# Redesigning a helical binder against a helix-turn-helix protein

## The site and the starting design

The target is a helix-turn-helix domain-containing protein from Azospirillum, and the binder is an 81-residue helical minibinder. The site poses a mixed chemical problem. Its center is a greasy groove between helices, which rewards apolar side chains of the right shape. Its rim carries both acidic and basic residues, so a charge that suits one edge can be wrong at another. A good binder must fill the groove and match each charge.

Every effect on binding described here comes from a structure prediction model; none was measured in a laboratory.

Target sequence: MGSQDPTSVDELGSRISLVVGLYKTKTQAARSAGTTLEMLNRYIRGEHKLPLEKATGLCEPVGVSMNWLAWGIGPMLLSDCTPAAPSALDRMDEALLANLVEGVDVFLAAEDLQLPPRHKARVTVLFYRLLERRRARLQTEGSDIPPELRIGGHPVDISADPDLSDIVRLAE

Starting binder sequence: SKEEKEYEKLKKEYEELKKIYKDPSISYEEKIKKLEKLIKELKEFGNKPTNISMFKYLMLMMILALAIFKLKILKKKLKKQ

Here is the predicted structure of the unmutated complex.
């Protein structure tokens, strides 16, 4: 049975195996990691947790992101990564999601609207994305950078969002 | 606060607009104008860095989405006239 915990030794072992696949031989991967072939197999099988220094030696020659190996976050290869590494702002906020689910239900009840569960899920995803971007803007602007001067940031325009059109059709 | 007062003003404006939207004696053109005004105000509020609870912000953004939906409906009805 697979685990959903990206830090579990089983999930880490699977990612280690993918990195090893980038080497010509498993022996070369073991040498690069500074370990034996036997120990590398144990790391892949989840029998031991890969130490950081060995993970670095494994990832660096083949251009693999340490964030991806450690957490499953972002692209596997550094050539596909943006300069802005994932931050705490990219993580799912369980408290925000819980408040959103409640808020959607409260709003729909107040407006006497009923949405099929699939449509309610789409609305929830849309507004989670909106609220997450809003919080990120507020946190950034707390650091005294005016919104009009931020690189890559701009207000979310709900009217241009294609998912909003789908919500409108389904609420009919 | 100033942000709280703006929230209450926009919420109140939306409640009035709901009555106008349901009133058959009011033309589609007038309903469209009022919806466009509210949508503009809500977009301006949503783009500001404001100190307002996340719940109130969510309510206003859902009102914005619903107003855009109603505007699209009215514009379709106007074209059929």
């Amino acid at each position: 049975m697979g685990s959903q915990d990206p830090t579990s030794v089983d999930e880490l072992g699977s990612r280690i195996s993918l990195v090893v696949g980038l080497y010509k031989t498993k022996t070369q991967a073991a040498r690069s990691a500074g370990t034996t072939l036997e120990m590398l197999n144990r790391y892949i099988r989840g029998e031991h947790k890969l130490p950081l220094e060995k993970a670095t030696g494994l990832c660096e020659p083949v251009g693999v992101s340490m964030n991806w190996l450690a957490w499953g976050i972002g692209p596997m290869l550094l050539s596909d990564c943006t300069p802005a590494a994932p931050s705490a702002l990219d993580r799912m906020d369980e408290a925000l999601l819980a408040n959103l689910v409640e808020g959607v239900d409260v709003f729909l009840a107040a407006e006497d609207l009923q949405l099929p569960p699939r449509h309610k899920a789409r609305v929830t995803v849309l507004f989670y994305r909106l609220l997450e971007r809003r919080r990120a803007r507020l946190q950034t602007e707390g650091s005294d950078i005016p919104p009009e001067l931020r690189i890559g940031g701009h207000p979310v325009d709900i009217s241009a969002d294609p998912d909003l059109s789908d919500i409108v059709r389904l609420a009919e | 606060s100033k942000e709280e007062k703006e929230y209450e003003k926009l919420k109140k404006e939306y409640e009035e607009l709901k009555k106008i939207y349901k009133d058959p004696s009011i033309s589609y053109e007038e309903k469209i104008k009022k919806l466009e005004k509210l949508i503009k105000e809500l977009k301006e509020f949503g783009n500001k860095p404001t100190n307002i609870s996340m719940f109130k912000y969510l309510m206003l953004m859902m009102i914005l989405a619903l107003a855009i939906f109603k505007l699209k409906i009215l514009k379709k009805k106007l074209k059929k006239q």

In the starting model, the binder's helix 3 lay along the groove. Its L58 and M62 met target residues including L100, F107, F127 and L131, while L64 sat against target I158. On helix 1, the binder's Y14 hydrogen-bonded to target E111 and K18 formed a salt bridge with it. This design was the first current lead.

## K18R + M62Q + I63L

Modeling suggested that, upon K18R + M62Q + I63L, the binder lost affinity for the target by a wide margin, so the current lead stayed. The old K18 paired with target E111, M62 filled a pocket formed by target V104, F107 and F127, and I63 lightly touched F107. The model could not place the variant reliably, so its new contacts are unknown. One plausible factor is M62Q, which offers a polar side chain to an apolar pocket, but the three edits were not separated.

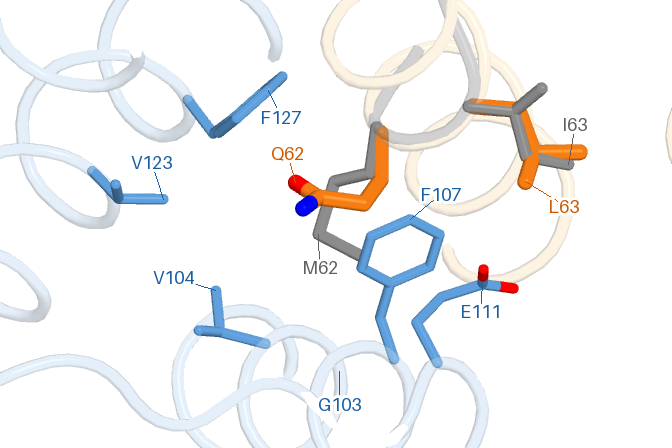
Close-up of M62Q and I63L laid onto the earlier design's pose, with old side chains gray, new ones orange and target residues blue, including V104, F107 and F127. Only one of the repeated predictions is pictured each time, with dashes for its possible hydrogen bonds; the discussion ignores those that don't recur across predictions.

## A65T + K72M

The A65T + K72M variant may well bind the target about as tightly as the running best, and the lead was unchanged. On helix 3, the binder's A65 had made slight contact with target F127 and L164; T65 kept only the former. K72 had no lasting partner before the edit, and M72 had none after it. That probably explains why removing this positive charge cost little. The pose also shifted, bringing the binder's I63 against target F107.

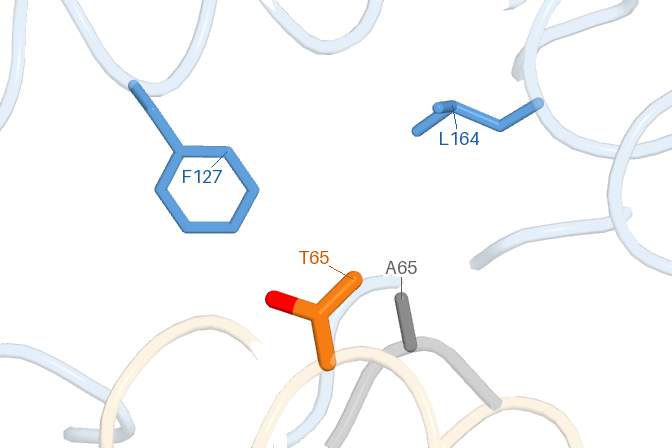
Close-up of A65T near target F127 and L164.

## L64Y + L78V

L64Y + L78V on the target: probable improvement, and a large one. This variant became the current lead. The binder's L64 had packed against target I158 alone; Y64 packed against both I158 and L164. The larger aromatic side chain probably covered more apolar surface. Position 78 had no steady target contact before or after. The pose moved too: on helix 2, the binder's K43 now packed on target S159, and N47 packed on D157 and hydrogen-bonded to the backbone of I158. Some helix 3 contacts were lost in exchange, including M61 with target L130.

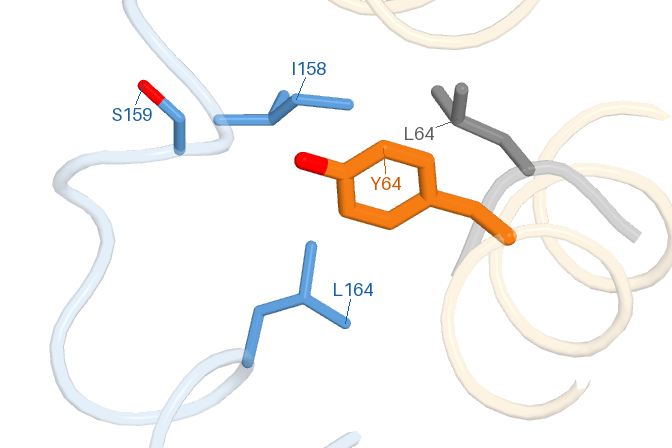
Close-up of L64Y beside target I158, S159 and L164.

## F55Y + K72R

Versus the running best, the F55Y + K72R variant is probably an equally good binder, so neither edit was carried forward. The binder's F55 had packed on target E102, G103 and V106, whereas Y55 kept only G103. K72 had by now gained a salt bridge with target E172; R72 lost it and lightly touched V168 instead. The contacts alone would suggest some loss, and they do not explain the predicted tie.

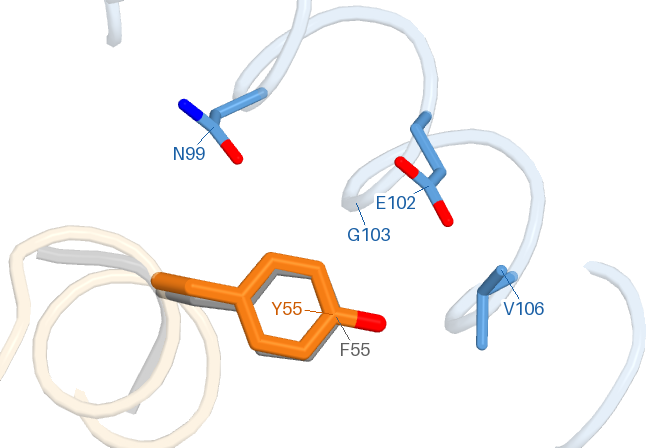
Close-up of F55Y near target N99, E102, G103 and V106.

## M54D + L58F + M61V

After M54D + L58F + M61V, the binder is expected to show a large loss in affinity relative to the running best, which remained in place. The binder's M54 had packed on target L96, L131, R135 and L149; D54 instead formed salt bridges with target R134 and R135. F58 stayed in the groove, exchanging target L131 for V104. V61 kept I158 and added F127. These local changes look tolerable, but the pose shifted and the helix 2 contacts of K43 and N47 disappeared. That loss may be what hurt, though no single edit can be blamed.

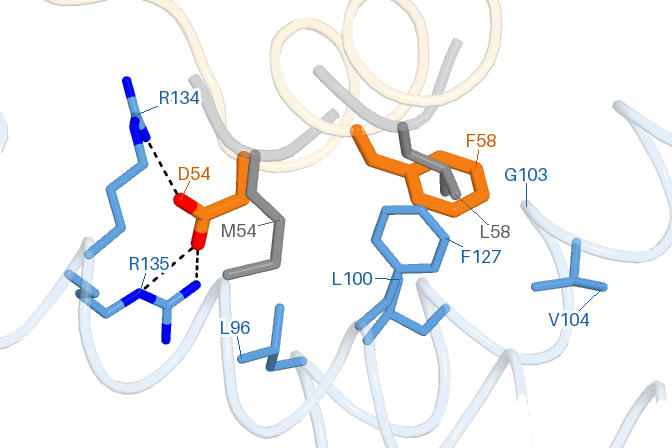
Close-up of M54D and L58F with target residues including L100, F127, R134 and R135.

## K18H + K48R + K72R

K18H + K48R + K72R in the binder is expected to lower affinity for the target severely, and the lead was kept. Before the edits, the binder's K18 and K72 formed salt bridges with target E111 and E172, while K48 made only slight contact with target R134 and H154. No reliable pose emerged for the variant. K18H is a reasonable suspect, since histidine is usually less positively charged than lysine and so a weaker partner for an acid, but the group was never split.

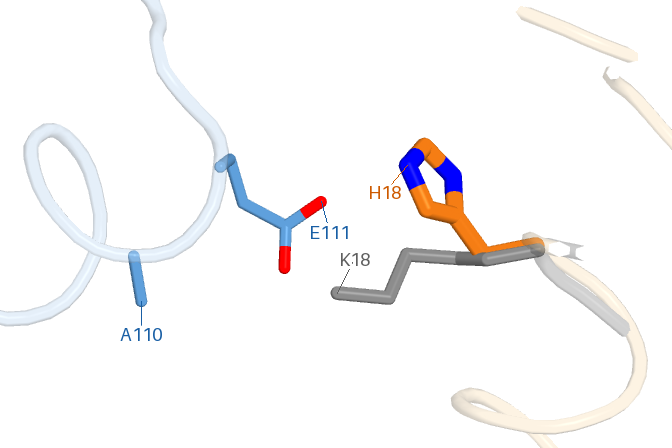
Close-up of K18H laid onto the earlier design's pose, near target A110 and E111.

## Y14A + Y57F

Modeling suggested that, upon Y14A + Y57F, the binder lost affinity for the target, and the lead did not change. The binder's Y14 had packed on and hydrogen-bonded to target E111; A14 reached nothing. F57 kept its packing on target L131, R134 and I151 but lost the hydrogen bond to R134. Losing two polar contacts probably contributed. The shifted pose also gave up the K18 salt bridge with E111 and the packing of K43 and N47, so the two edits cannot be weighed separately.

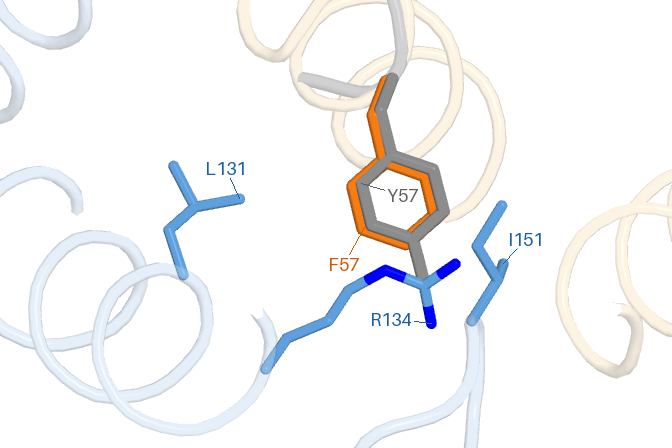
Close-up of Y57F near target L131, R134 and I151, with the old binder laid onto the new pose.

## I63V + Y64P + A65T

The I63V + Y64P + A65T variant may well bind the target far less tightly than the running best, so it was set aside. All three positions are consecutive on helix 3, where the binder's I63 packed on target F107, Y64 on I158 and L164, and A65 lightly touched L164, I167 and V168. The model found no dependable placement. Y64P is the likeliest cause, because proline disrupts helices and also removes the aromatic ring, though the other edits came with it.

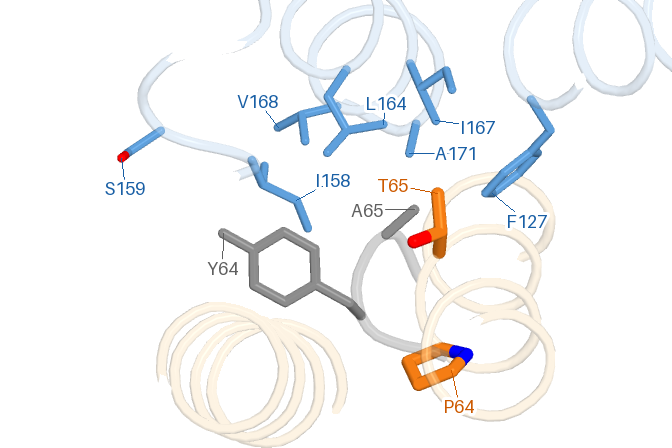
Close-up of Y64P and A65T among target residues including I158, L164 and V168.

## P49V + M54D + F55Y

P49V + M54D + F55Y on the target: probable improvement, of moderate size, and this variant became the current lead. The binder's D54 gave up packing on target L131 and L149 but gained salt bridges with R134 and R135. An acid facing two basic residues is a sensible charge match and may account for part of the gain. In the loop, V49 lost P49's packing on target G153, H154 and P155, while its backbone hydrogen-bonded to R134. Y55 again kept only G103. Elsewhere, the binder's T50 reached target L138 and M61 added L164. The credit belongs to the group.

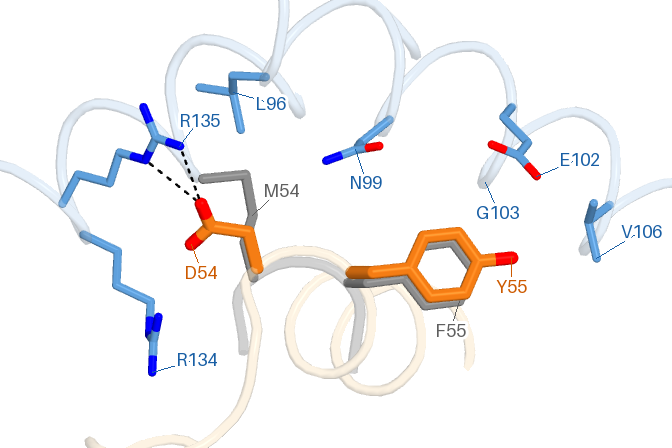
Close-up of M54D and F55Y with target residues including L96, G103, R134 and R135.

## A65L + K70R

Versus the running best, the A65L + K70R variant is probably much the weaker binder, and the lead stood. Both edits appeared to gain contacts: the binder's L65 packed on target I158, and R70 formed a salt bridge with E111 where K70 had only brushed it. Yet the pose shifted, and K43 lost its contacts with target I158 and S159. The bulk of leucine at a tight position may have pushed the binder out of place.

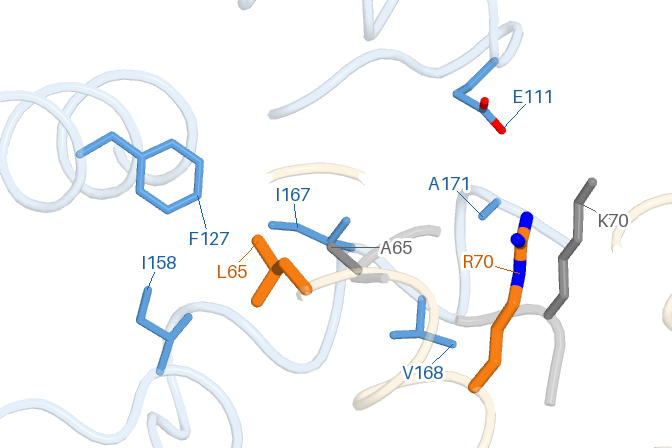
Close-up of A65L and K70R with target residues including E111, I158, I167 and V168.

## L58F + M61V + K76R

After L58F + M61V + K76R, the binder is expected to show a steep loss in affinity relative to the running best, which was retained. The binder's F58 still filled the groove, meeting target L100, G103, V104 and F127. M61 had packed on target I158 and L164; V61 turned to F127 and L130 instead. Position 76 touched nothing either way. Valine's shorter side chain may reach too little of the groove, although L58F was changed alongside it.

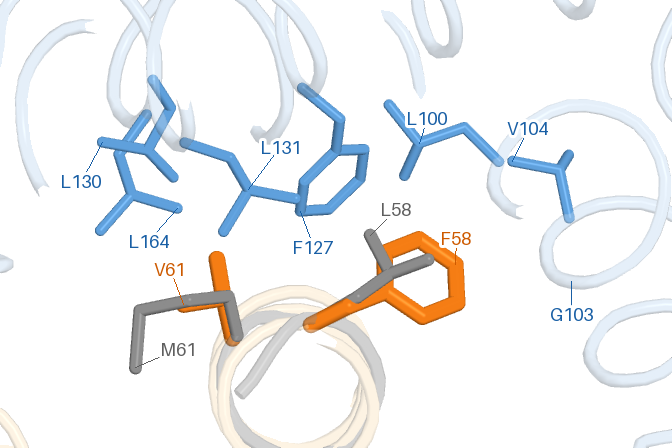
Close-up of L58F and M61V with target residues including L100, F127, L130 and L164.

## L58F + K70R

L58F + K70R in the binder is expected to leave affinity for the target intact, and the lead was not replaced. The binder's F58 traded target L131 for V104 while keeping L100, G103 and F127. R70 formed a salt bridge with target E111. Against these, D54 lost its packing on target L96 and M59 lost G103. Gains and losses may simply have balanced.

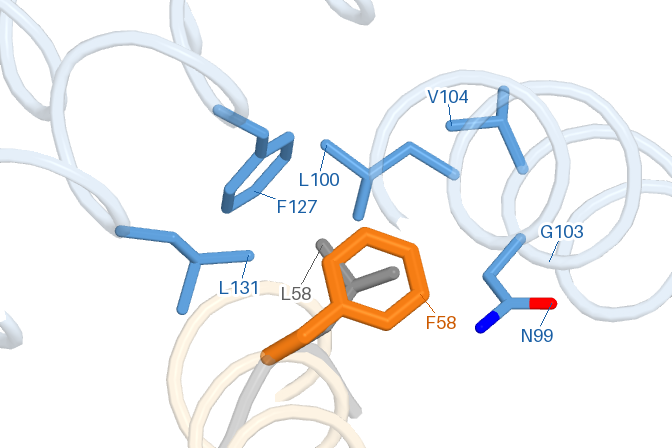
Close-up of L58F in the groove beside target L100, V104, F127 and L131.

## M61Q + Y64L + F69W

Modeling suggested that, upon M61Q + Y64L + F69W, the binder lost affinity for the target, leaving the lead as it was. The binder's L64 still packed on target I158 and L164, and W69 kept A171 and E172. Q61, however, left I158 and L164 for F127 and L130, and helix 2 lost K43's packing on I158 and N47's on D157. A polar glutamine among apolar residues is a plausible weakness, but the smaller L64 may also have mattered.

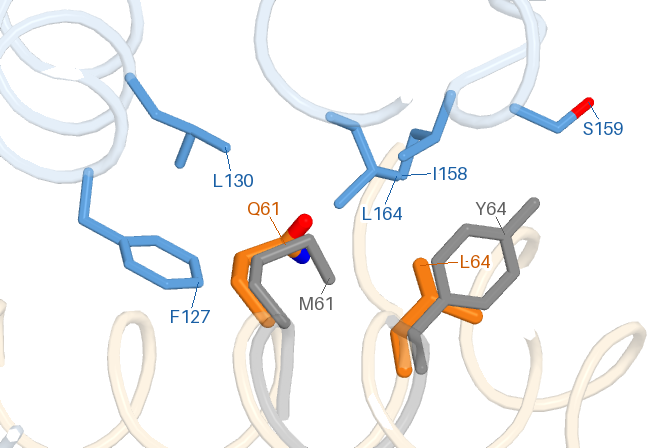
Close-up of M61Q and Y64L with target residues F127, L130, I158, S159 and L164.

## G46L + L58F

The G46L + L58F variant may well bind the target less tightly than the running best, so it was not adopted. On helix 2, the binder's G46 had barely met target I158; L46 packed against it. In the same model, K43 lost I158 and N47 lost D157. F58 made its familiar exchange of target L131 for V104. The added bulk of L46 may have crowded its helix 2 neighbors away from the target.

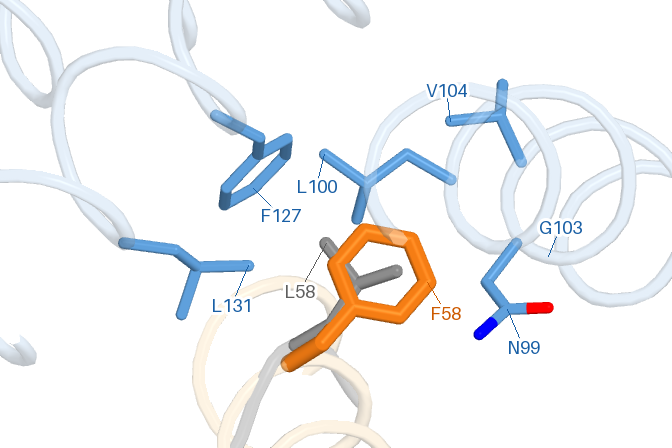
Close-up of L58F among target residues including N99, L100, V104 and F127.

## L58F + F69I

L58F + F69I on the target: probable improvement, again moderate, and this variant became the current lead. This time the binder's F58 kept target L131 and added both V104 and F107 to its L100, G103 and F127 contacts. I69 held A171 and E172 and gained V168. Fuller apolar packing at both positions probably helped, but the pair was not separated.

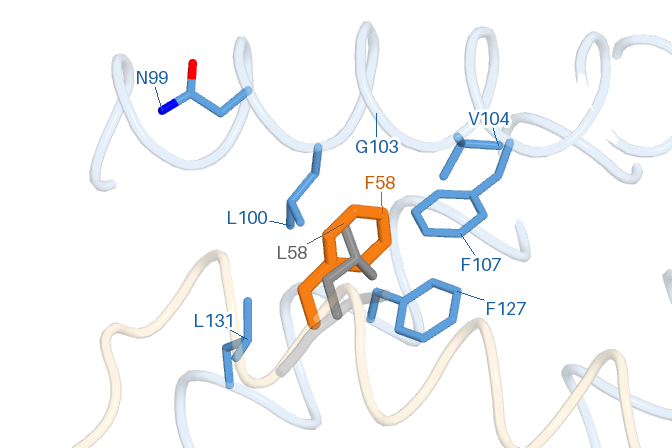
Close-up of L58F with target residues including L100, V104, F107, F127 and L131.

## Y14I + T50I + M62L

Versus the running best, the Y14I + T50I + M62L variant is probably far the weaker binder, and the lead held. The binder's I14 lost both the packing and the hydrogen bond to target E111, and I50 lost T50's contact with target L138. L62 still packed on F107 and F127. Replacing a polar tyrosine with isoleucine beside an acid is a likely part of the problem, but the size of the drop is not fully explained.

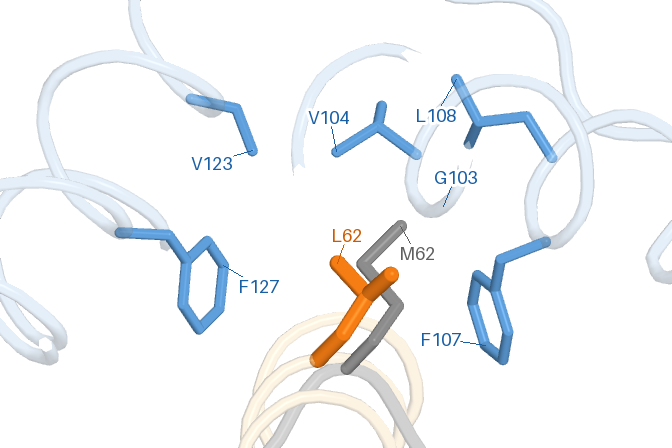
Close-up of M62L with target residues including V104, F107 and F127.

## F58P + I63G + L66A

After F58P + I63G + L66A, the binder is expected to show a severe loss in affinity relative to the running best, which was left unchanged. The binder's F58 had filled the groove, I63 had packed on target F107 and L66 on E111. No trustworthy pose was found. Proline and glycine both disfavor helices, and all three edits removed apolar bulk, so a combined failure is plausible.

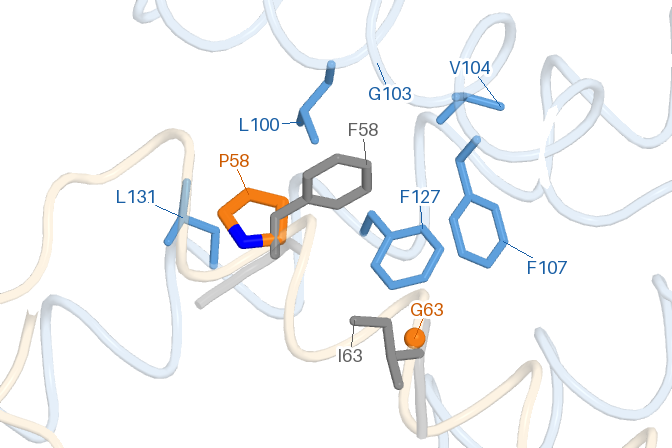
Close-up of F58P and I63G among target residues including L100, F107, F127 and L131.

## The final design

The best design overall is the L58F + F69I variant, which also carries L64Y, L78V, P49V, M54D and F55Y. It is predicted to bind far better than the starting design.

Final binder sequence: SKEEKEYEKLKKEYEELKKIYKDPSISYEEKIKKLEKLIKELKEFGNKVTNISDYKYFMLMMIYALAIIKLKILKKKVKKQ

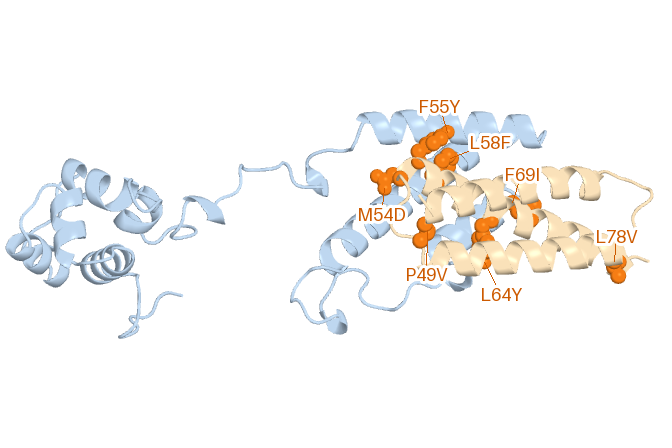
The whole final complex, with the target pale blue, the binder pale orange and the side chains that differ from the start shown as orange spheres.

## What this target wants from a binder

The predictions favor a well-filled groove. Binder position 58 suits a large apolar side chain: phenylalanine was neutral or better in some pairings, though not a remedy for poor partners. Position 64 favors tyrosine against target I158 and L164. Methionine looks best kept at 61, since valine and glutamine both appeared only in losing groups. Position 62 also faces apolar residues, and neither glutamine nor leucine came through in combination. Isoleucine at 69 is promising, but was tested only with L58F.

At the rim, charge should match its partner. Aspartate at 54 can pair with target R134 and R135, though it did not rescue every combination. Tyrosine at 14 and lysine at 18 both engage target E111, and every group that changed either one lost ground. Position 72 is more forgiving.

The predictions also favor preserving the helix 2 contacts of K43 and N47 with target residues 157 to 159, which were often weakened in losing variants. Avoid proline within helix 3, and be wary of leucine at 46 or 65: each made a new contact, yet the variant carrying it was predicted to bind worse. A new local contact is worth little if the rest of the interface moves away.